The surface covered by this nanobody on 6,7-dimethyl-8-ribityllumazine synthase from Photobacterium phosphoreum was largely helical, with adjoining loops and a few strand residues. It mixed aromatic and aliphatic side chains with polar and charged ones.

Target sequence: MKVIEGAIVAPNAKVAIVIARFNSFINESLLSGALDTLKRQGQVSYDNITIIRCPGAYELPLVAQLTAKSDRYDAIIALGSVIRGGTHFEYVASECNKGLAQVALDYNIPVAFGVLTVDYLEQAIERAGTKAGNKGAEAALMLLEMVNILAQVES

Starting nanobody: QLQLVESGGGLVQAGGSLRLSCTASGSTYIYGWFRQGPGKEREFVAYIFTDKQDPYYADSVKGRFTISRDNAKNTLYLQMNSLKSEDTAVYYCAAAEDESGGSFVWGKGTRVTVSS

In silico complex, binder last:
């Protein structure tokens, strides 16, 4: 029996972080968590990390697609937050989730989903570095494992 | 453009207290504190909204730090009690004028060193 598992150390990985500006305090906390995980656990060099900012979560799939198409990166982390409170909530959340998943499949690149979709602000804050951990850190951790899994599968 | 000026950092003995201040040059909808310790990434410390009563704290500082604001002075405070060596960091004030994020700004930071 052969088992393929990924470690989390990926020092040569070139990682793009695509981050939405809307809800910036939450998203900056997610970014801080993702960067800490990439550096401390993944041992990823800062020279290998690129941050790409866009207006909102609705724009994340397009930016991620162009980022993947550029062939300059091994992995993408998408960061953002969508909080229920407007007529477009379900549309934005659905388009973001589906679009990011499609990018990963279309370009065979791991795309880690660090986008909070929550009913109210306190839920987002709790998952951005308070009592429920940090979703950005969790996304980065899963990404590091996926980079290493895919390197083995494709070899 | 919104500008933030921090003050109050310094050297303090473990178990001691410090109070940080951050004065904003304009209106804010949210402001708060982040910090960056040696060899670490910038991390969340505390937030407060200008129109809500309850602040939000990182687990690592809850019960020891208190964020507050004086809206008449456009000033944010961070009272840091029971300081530990792991609280050693550059503390940054951050603020946004609205939820769009286009006016999100950082202060220059104020250094806090906690000696054992």

All structures were modeled rather than measured, so every effect on binding is a prediction. Numbering runs sequentially along each chain, not by an antibody scheme. Every edit was made to the template, meaning the best binder so far.

## Mutant 1: positions 47, 56 and 101

Y47->L, Y56->E and G101->N were applied to the starting nanobody, which had no reliable placement on the target and thus no assignable contacts. Predicted affinity decreased, and the edits were dropped. The mutant could not be placed either, leaving the loss unexplained.

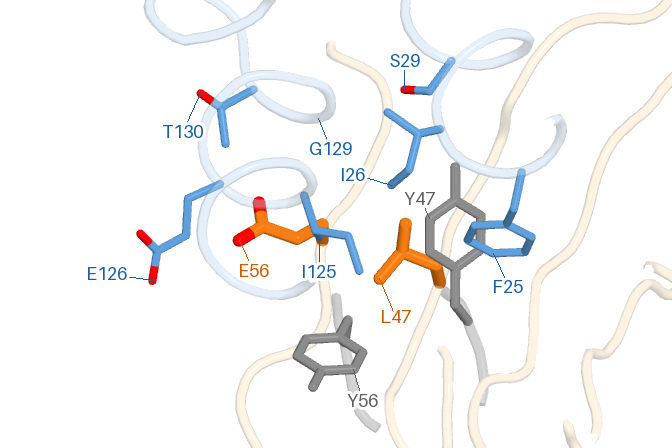
Y47->L and Y56->E with target F25, I125 and T130, showing old side chains in gray, new ones in orange and target residues in blue. Throughout, dashed lines are the polar contacts of just the one model drawn; the text counts only contacts that most of the models share.

## Mutant 2: positions 49 and 99

F49->Y added a hydroxyl and E99->R reversed a charge, both at positions without known partners. The pair was expected to hurt, though with some doubt, and was not kept. No dependable binding mode emerged to suggest why.

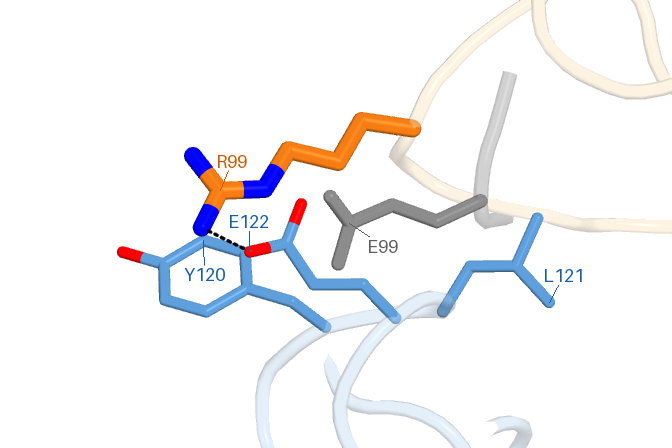
E99->R near target Y120, L121 and E122, with the old binder overlaid on the new pose.

## Mutant 3: positions 30, 100 and 101

I30->F, S100->F and G101->Q enlarged three residues whose contacts were likewise unknown. Predicted affinity was about unchanged, so the starting sequence remained the template. Even with the added bulk, the binder's position stayed uncertain.

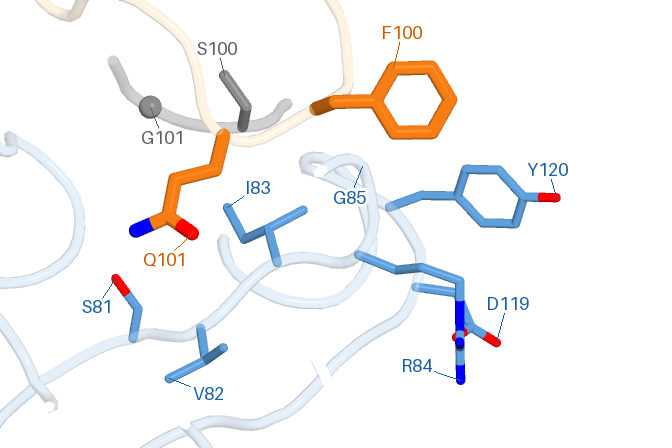
S100->F and G101->Q near target I83, R84 and Y120, with the old binder overlaid on the new pose.

## Mutant 4: position 99

E99->R was made alone, replacing a glutamate with no established partner. Predicted affinity increased slightly, and this mutant became the template.

The binder now took a defined position. Its R99 lay against target Y120, formed a salt bridge with target E122 and shared a backbone-to-backbone hydrogen bond with target L121. Arginine probably suited the site because its long chain could rest on the ring while offering a positive charge to an acid that glutamate would repel.

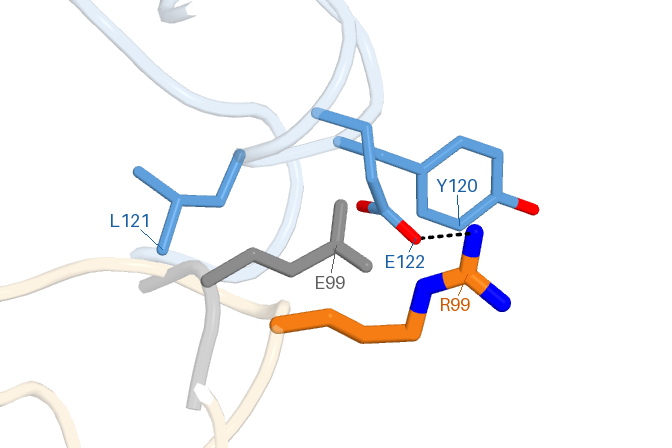
E99->R beside target Y120, L121 and E122, with the old binder superimposed on the new pose.

## Mutant 5: positions 99, 100 and 104

R99->Y, S100->I and F104->V came together. R99 had engaged target Y120 through E122, S100 had grazed target I83, and F104 had rested on target N23, F25 and L121. The mutant was expected to be a weaker binder and was set aside. Its placement became uncertain, plausibly through loss of the arginine's charge, although the edits were not separated.

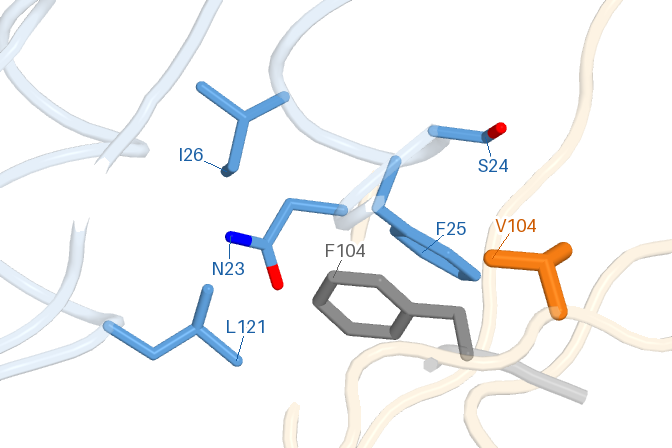
F104->V with target N23, F25 and L121.

## Mutant 6: positions 30, 49 and 103

I30->V, F49->N and S103->F replaced residues that touched target I125, E122 and, faintly, F22, respectively. Predicted affinity decreased, and the template stood. No trustworthy contacts remained to inspect. Shrinking two hydrophobic side chains may have loosened packing against the target helix, but the new phenylalanine could also have contributed.

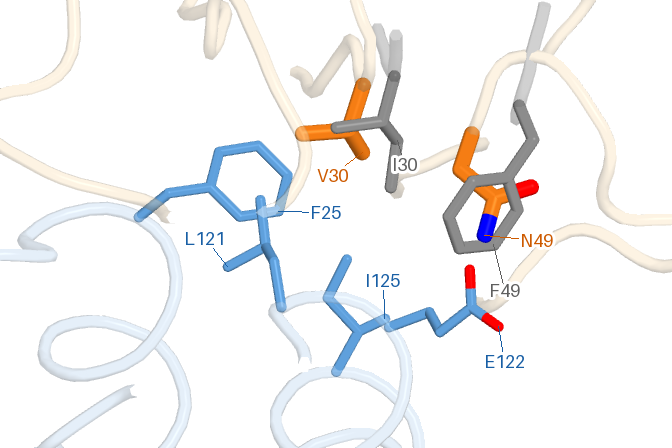
I30->V and F49->N with target F25, E122 and I125.

## Mutant 7: position 32

G32->V added a branched side chain where glycine had only just reached target F25. It was expected neither to help nor to hurt appreciably and was not adopted. The binder's position was no longer well defined, so there was no evidence that valine made useful contact with the ring.

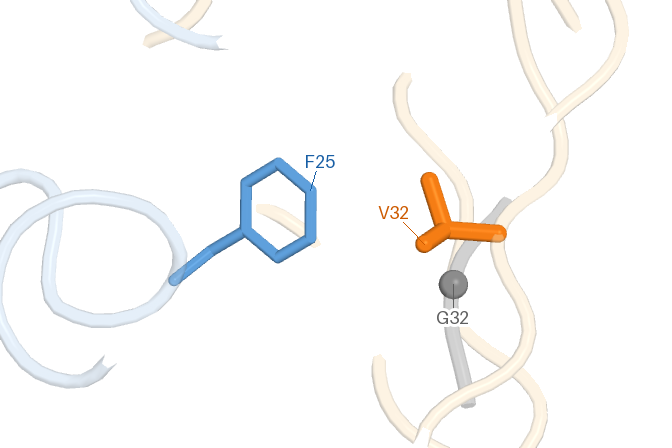
G32->V with target F25.

## Mutant 8: positions 99, 100 and 102

R99->E was combined with S100->T and G102->H. R99 had paired with target E122, S100 had brushed target I83, and the G102 backbone had hydrogen-bonded to target N23. Together the edits were expected to hurt, and none was kept. As in every earlier design carrying E99, the binder could not be placed reliably, consistent with repulsion from target E122. Histidine may also have disturbed a backbone shape that glycine allowed.

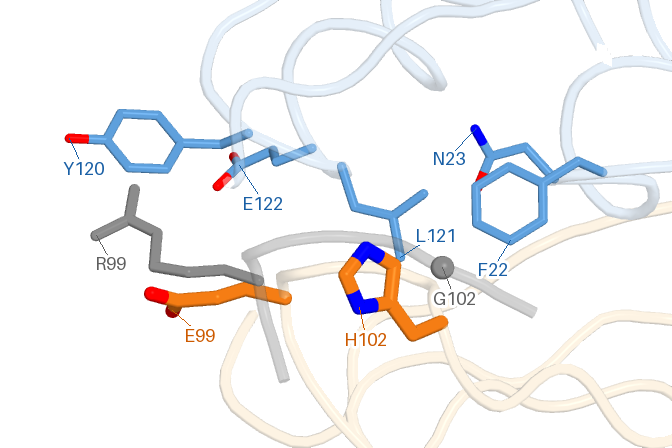
R99->E and G102->H with target N23, Y120 and E122.

## Mutant 9: positions 56, 103 and 104

The edits were Y56->W, S103->D and F104->D. Y56 had lain against target T130 and K131, S103 had skimmed target F22, and F104 had covered target N23, F25 and L121. Predicted affinity increased greatly, and all three entered the template.

W56 kept the tyrosine's partners, while D103 packed against target F22 and formed a salt bridge with target R21. D104 still touched target N23 and F25 and now hydrogen-bonded to the backbone of target S24 and F25. Binder G102 gained a backbone-to-backbone bond with target N23, and binder Y47 lost its hydrogen bond to target S29. Exposed backbone amides at the start of a helix favor a carboxylate, making D104 a plausible contributor, though no mutant isolated it.

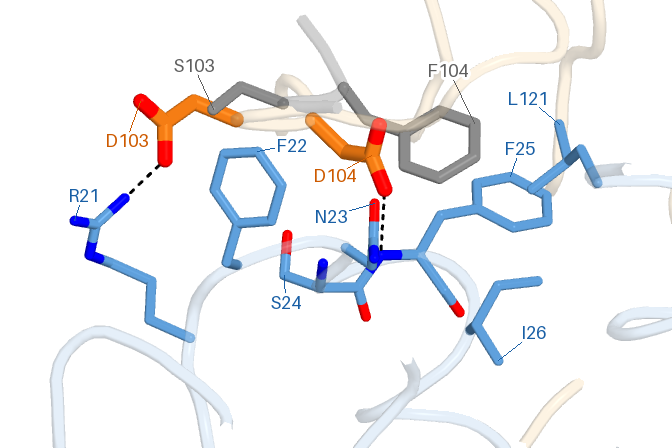
F104->D and S103->D with target R21, F22, N23, S24 and F25.

## Mutant 10: positions 99 and 100

R99->W and S100->V replaced the arginine spanning target Y120 to E122 and the serine bordering target I83. This mutant was expected to be a much weaker binder and was discarded. It had no well-defined binding mode. Like tyrosine before it, tryptophan apparently could not stand in for a flexible, positive side chain, although position 100 changed both times.

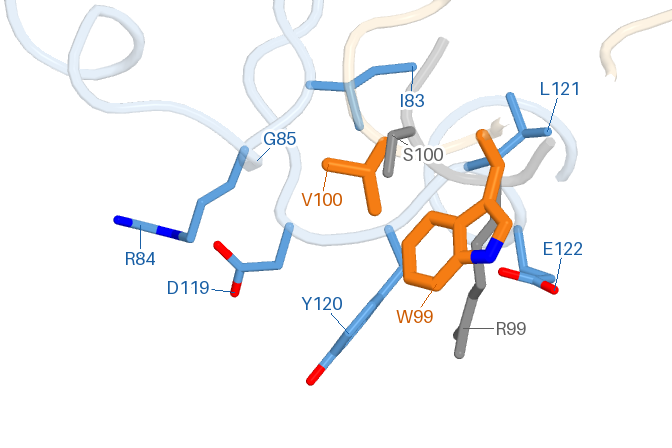
R99->W and S100->V with target I83, Y120 and E122.

## Mutant 11: position 96

A96->I enlarged an alanine in marginal contact with target L121. Predicted affinity decreased sharply, so alanine stayed. The resulting placement was too uncertain to interpret. A bulky, branched residue may have crowded the interface or reshaped the binder loop carrying R99 and D104.

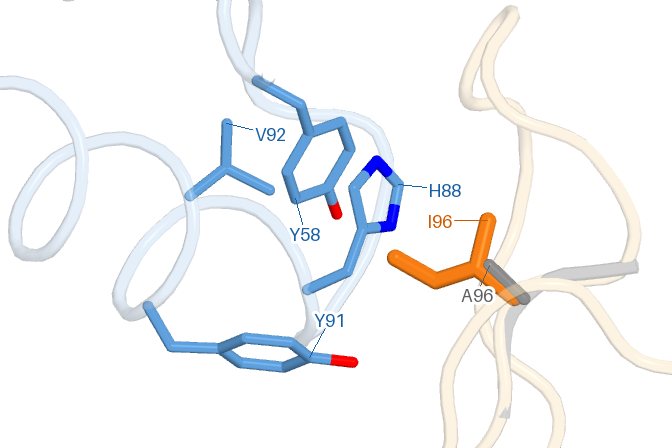
A96->I with target Y58, H88, Y91 and V92, the old binder overlaid on the new pose.

## Mutant 12: positions 47 and 49

Y47->H and F49->Y altered two nearby aromatics. Y47 had contacted target F25, I125 and T130, and F49 had leaned on target E122. The pair was expected to help greatly, and both were carried forward.

H47 touched only target F25, whereas Y49 reached target I125 as well as E122. Binder E41 gained contact with target L31, while also nearing the like-charged target E28. A smaller ring beside a longer one may have let the binder settle differently. F49->Y had also appeared in mutant 2, a probable loss, so any benefit may have depended on its surroundings.

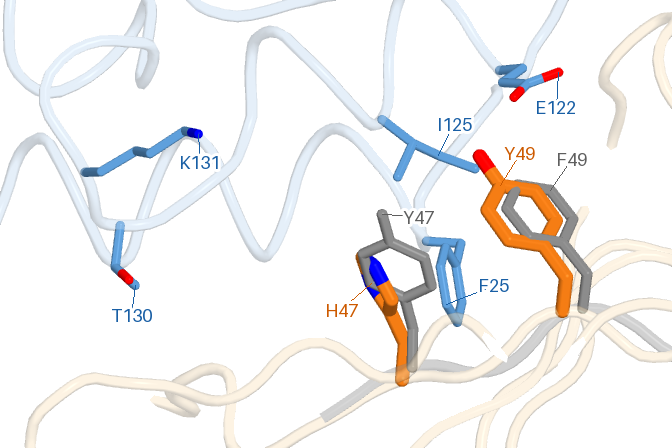
Y47->H and F49->Y with target F25, E122, I125 and T130.

## Mutant 13: positions 30, 47 and 100

This mutant carried I30->V, H47->Y and S100->Y. I30 had touched target F25 and I125, H47 had met target F25, and S100 had grazed target I83. Predicted affinity held roughly level, and the template was retained.

V30 kept both partners, Y47 lay on target I125 and T130, and Y100 reached target G85 and Y120. Binder E41 left target E28 and L31 for a salt bridge with target K39, while binder F34 lost contact with target E28. Gains and losses may have canceled, and histidine at 47 did not appear indispensable.

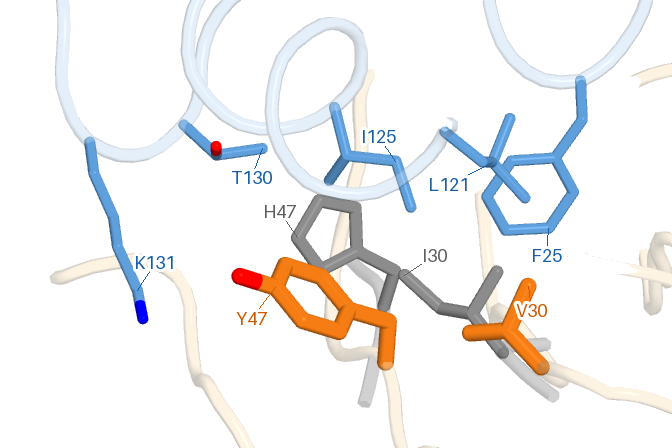
I30->V and H47->Y with target F25, I125 and T130.

## Mutant 14: positions 49, 51 and 100

Y49->L, D51->S and S100->Y were combined. Y49 had spanned target E122 and I125, D51 had no consistent partner, and S100 had bordered target I83. Predicted affinity decreased steeply, and the edits were rejected.

L49 kept only target E122, Y100 met target Y120, and binder K52 lost its salt bridge to target E122. Because Y100 had been tolerated in mutant 13, losing the ring at 49 seemed a likelier cause, though a structural role for D51 remained possible.

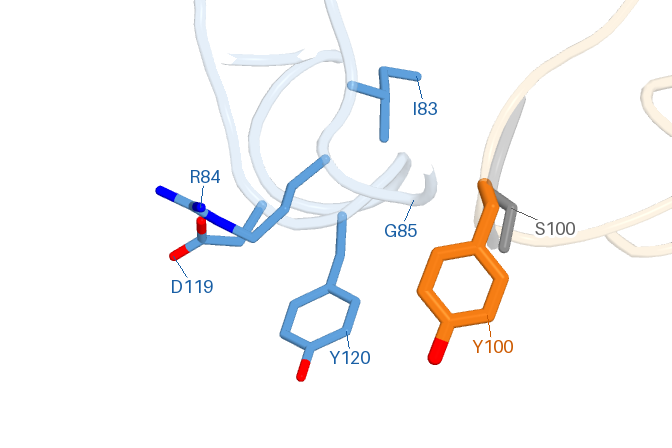
S100->Y with target I83, G85 and Y120.

## Mutant 15: positions 94 and 99

A94->V enlarged a residue sitting against target F25, and R99->F replaced the arginine contacting target Y120 and L121. A much weaker binder was expected, and the template stayed. The mutant could not be positioned with confidence, echoing the other aromatics at 99, although crowding by valine could also explain the loss.

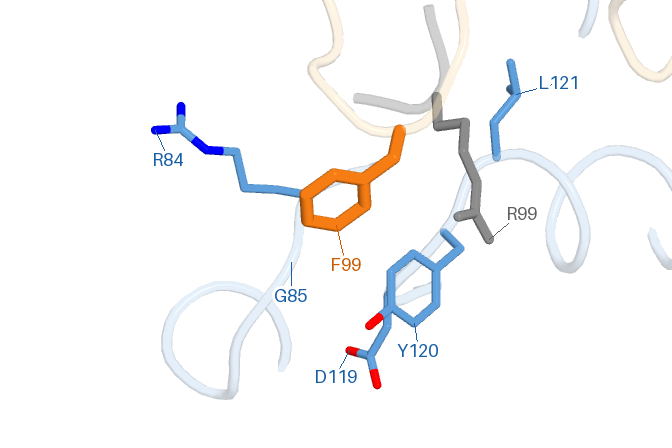
R99->F with target D119, Y120 and L121.

## Mutant 16: position 52

K52->S removed a lysine that formed a salt bridge with target E122. Predicted affinity scarcely moved, and the edit was not kept. S52 had no lasting target contact, but binder R99 gained packing against target E122, and binder K40 met target Y46. The bridge was apparently worth little, or these contacts compensated.

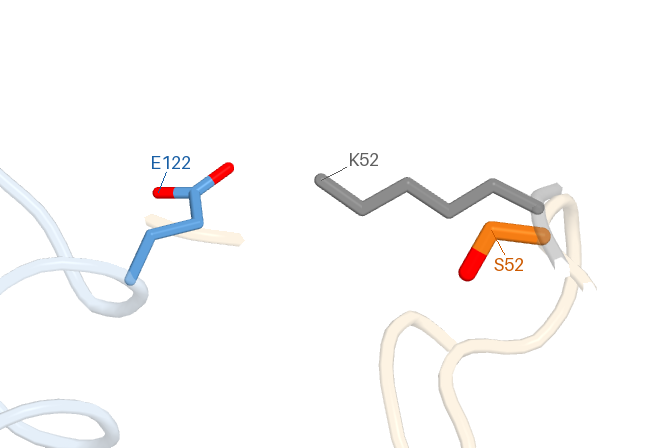
K52->S with target E122.

## Mutant 17: positions 56 and 103

W56->N and D103->M replaced residues that, in this template, touched target K131 and F22, respectively. The mutant was expected to bind about equally well and was not adopted. N56 contacted target T130 and hydrogen-bonded to the backbone of target G129, while M103 lay along target R21 and F22. Tolerance of such different chemistry pointed indirectly to D104 as the main contributor in mutant 9.

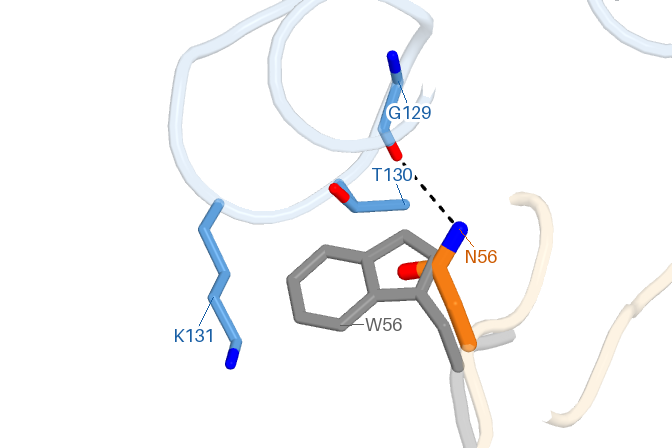
W56->N with target G129, T130 and K131.

## Mutant 18: position 101

G101->S added a small side chain where glycine lightly touched target F22, N23 and I83. It was expected to hurt, so glycine remained. S101 packed against target F22 and hydrogen-bonded to the backbone of target I83, while binder K52 lost its seemingly dispensable salt bridge. These contacts did not explain the decrease; the loop may have needed glycine's backbone freedom.

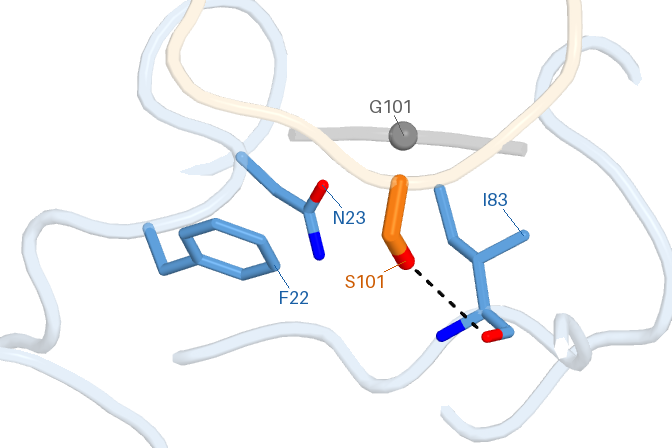
G101->S with target F22, N23 and I83.

## Mutant 19: position 32

G32->F put a ring on the glycine at the fringe of target F25. Predicted affinity decreased greatly, and the edit was dropped. F32 contacted target F25 and I125, but binder I30 lost those same partners, and binder E41 lost target L31. The ring probably displaced existing packing, whereas the smaller valine had been roughly neutral in an earlier template.

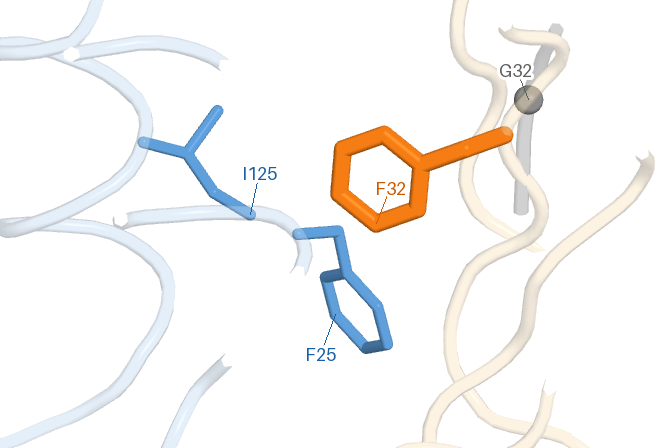
G32->F with target F25 and I125.

## The resulting design

Mutant 12 was the best overall, carrying Y47->H, F49->Y, Y56->W, E99->R, S103->D and F104->D. It was expected to be a far stronger binder than the start, and its interface was modeled with confidence.

Final sequence: QLQLVESGGGLVQAGGSLRLSCTASGSTYIYGWFRQGPGKEREFVAHIYTDKQDPWYADSVKGRFTISRDNAKNTLYLQMNSLKSEDTAVYYCAAAEDRSGGDDVWGKGTRVTVSS

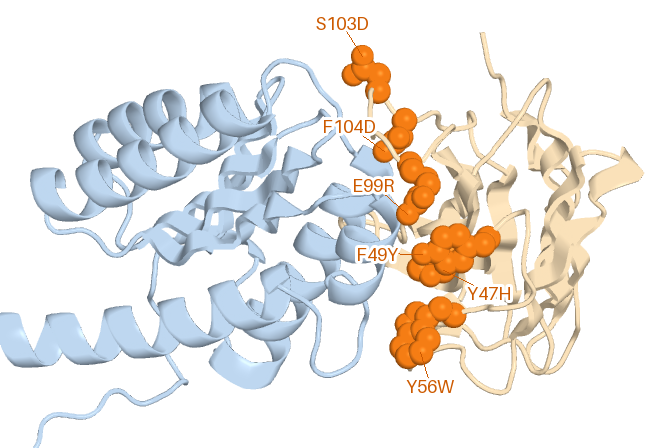
The final complex, with the target in pale blue, the binder in pale orange and side chains differing from the start as orange spheres.

The predictions favored a binder that surrounded target F25 with I30, F34, H47, A94 and D104. They preferred arginine at binder 99, beside target Y120 through E122, the only gain traced to a single edit. On evidence from combined edits, they also favored aspartate at 104 to accept hydrogen bonds from the target S24 and F25 backbone, and tyrosine at 49 across target E122 and I125. Binder 47 accommodated histidine or tyrosine, and positions 52, 56 and 103 appeared permissive.

The predictions argued against a large ring at binder 32, a bulky branched residue at 96 and even serine in place of glycine at 101. Less directly, they disfavored aromatic or acidic residues at 99, losing the ring at 49, and enlarging A94 or G102.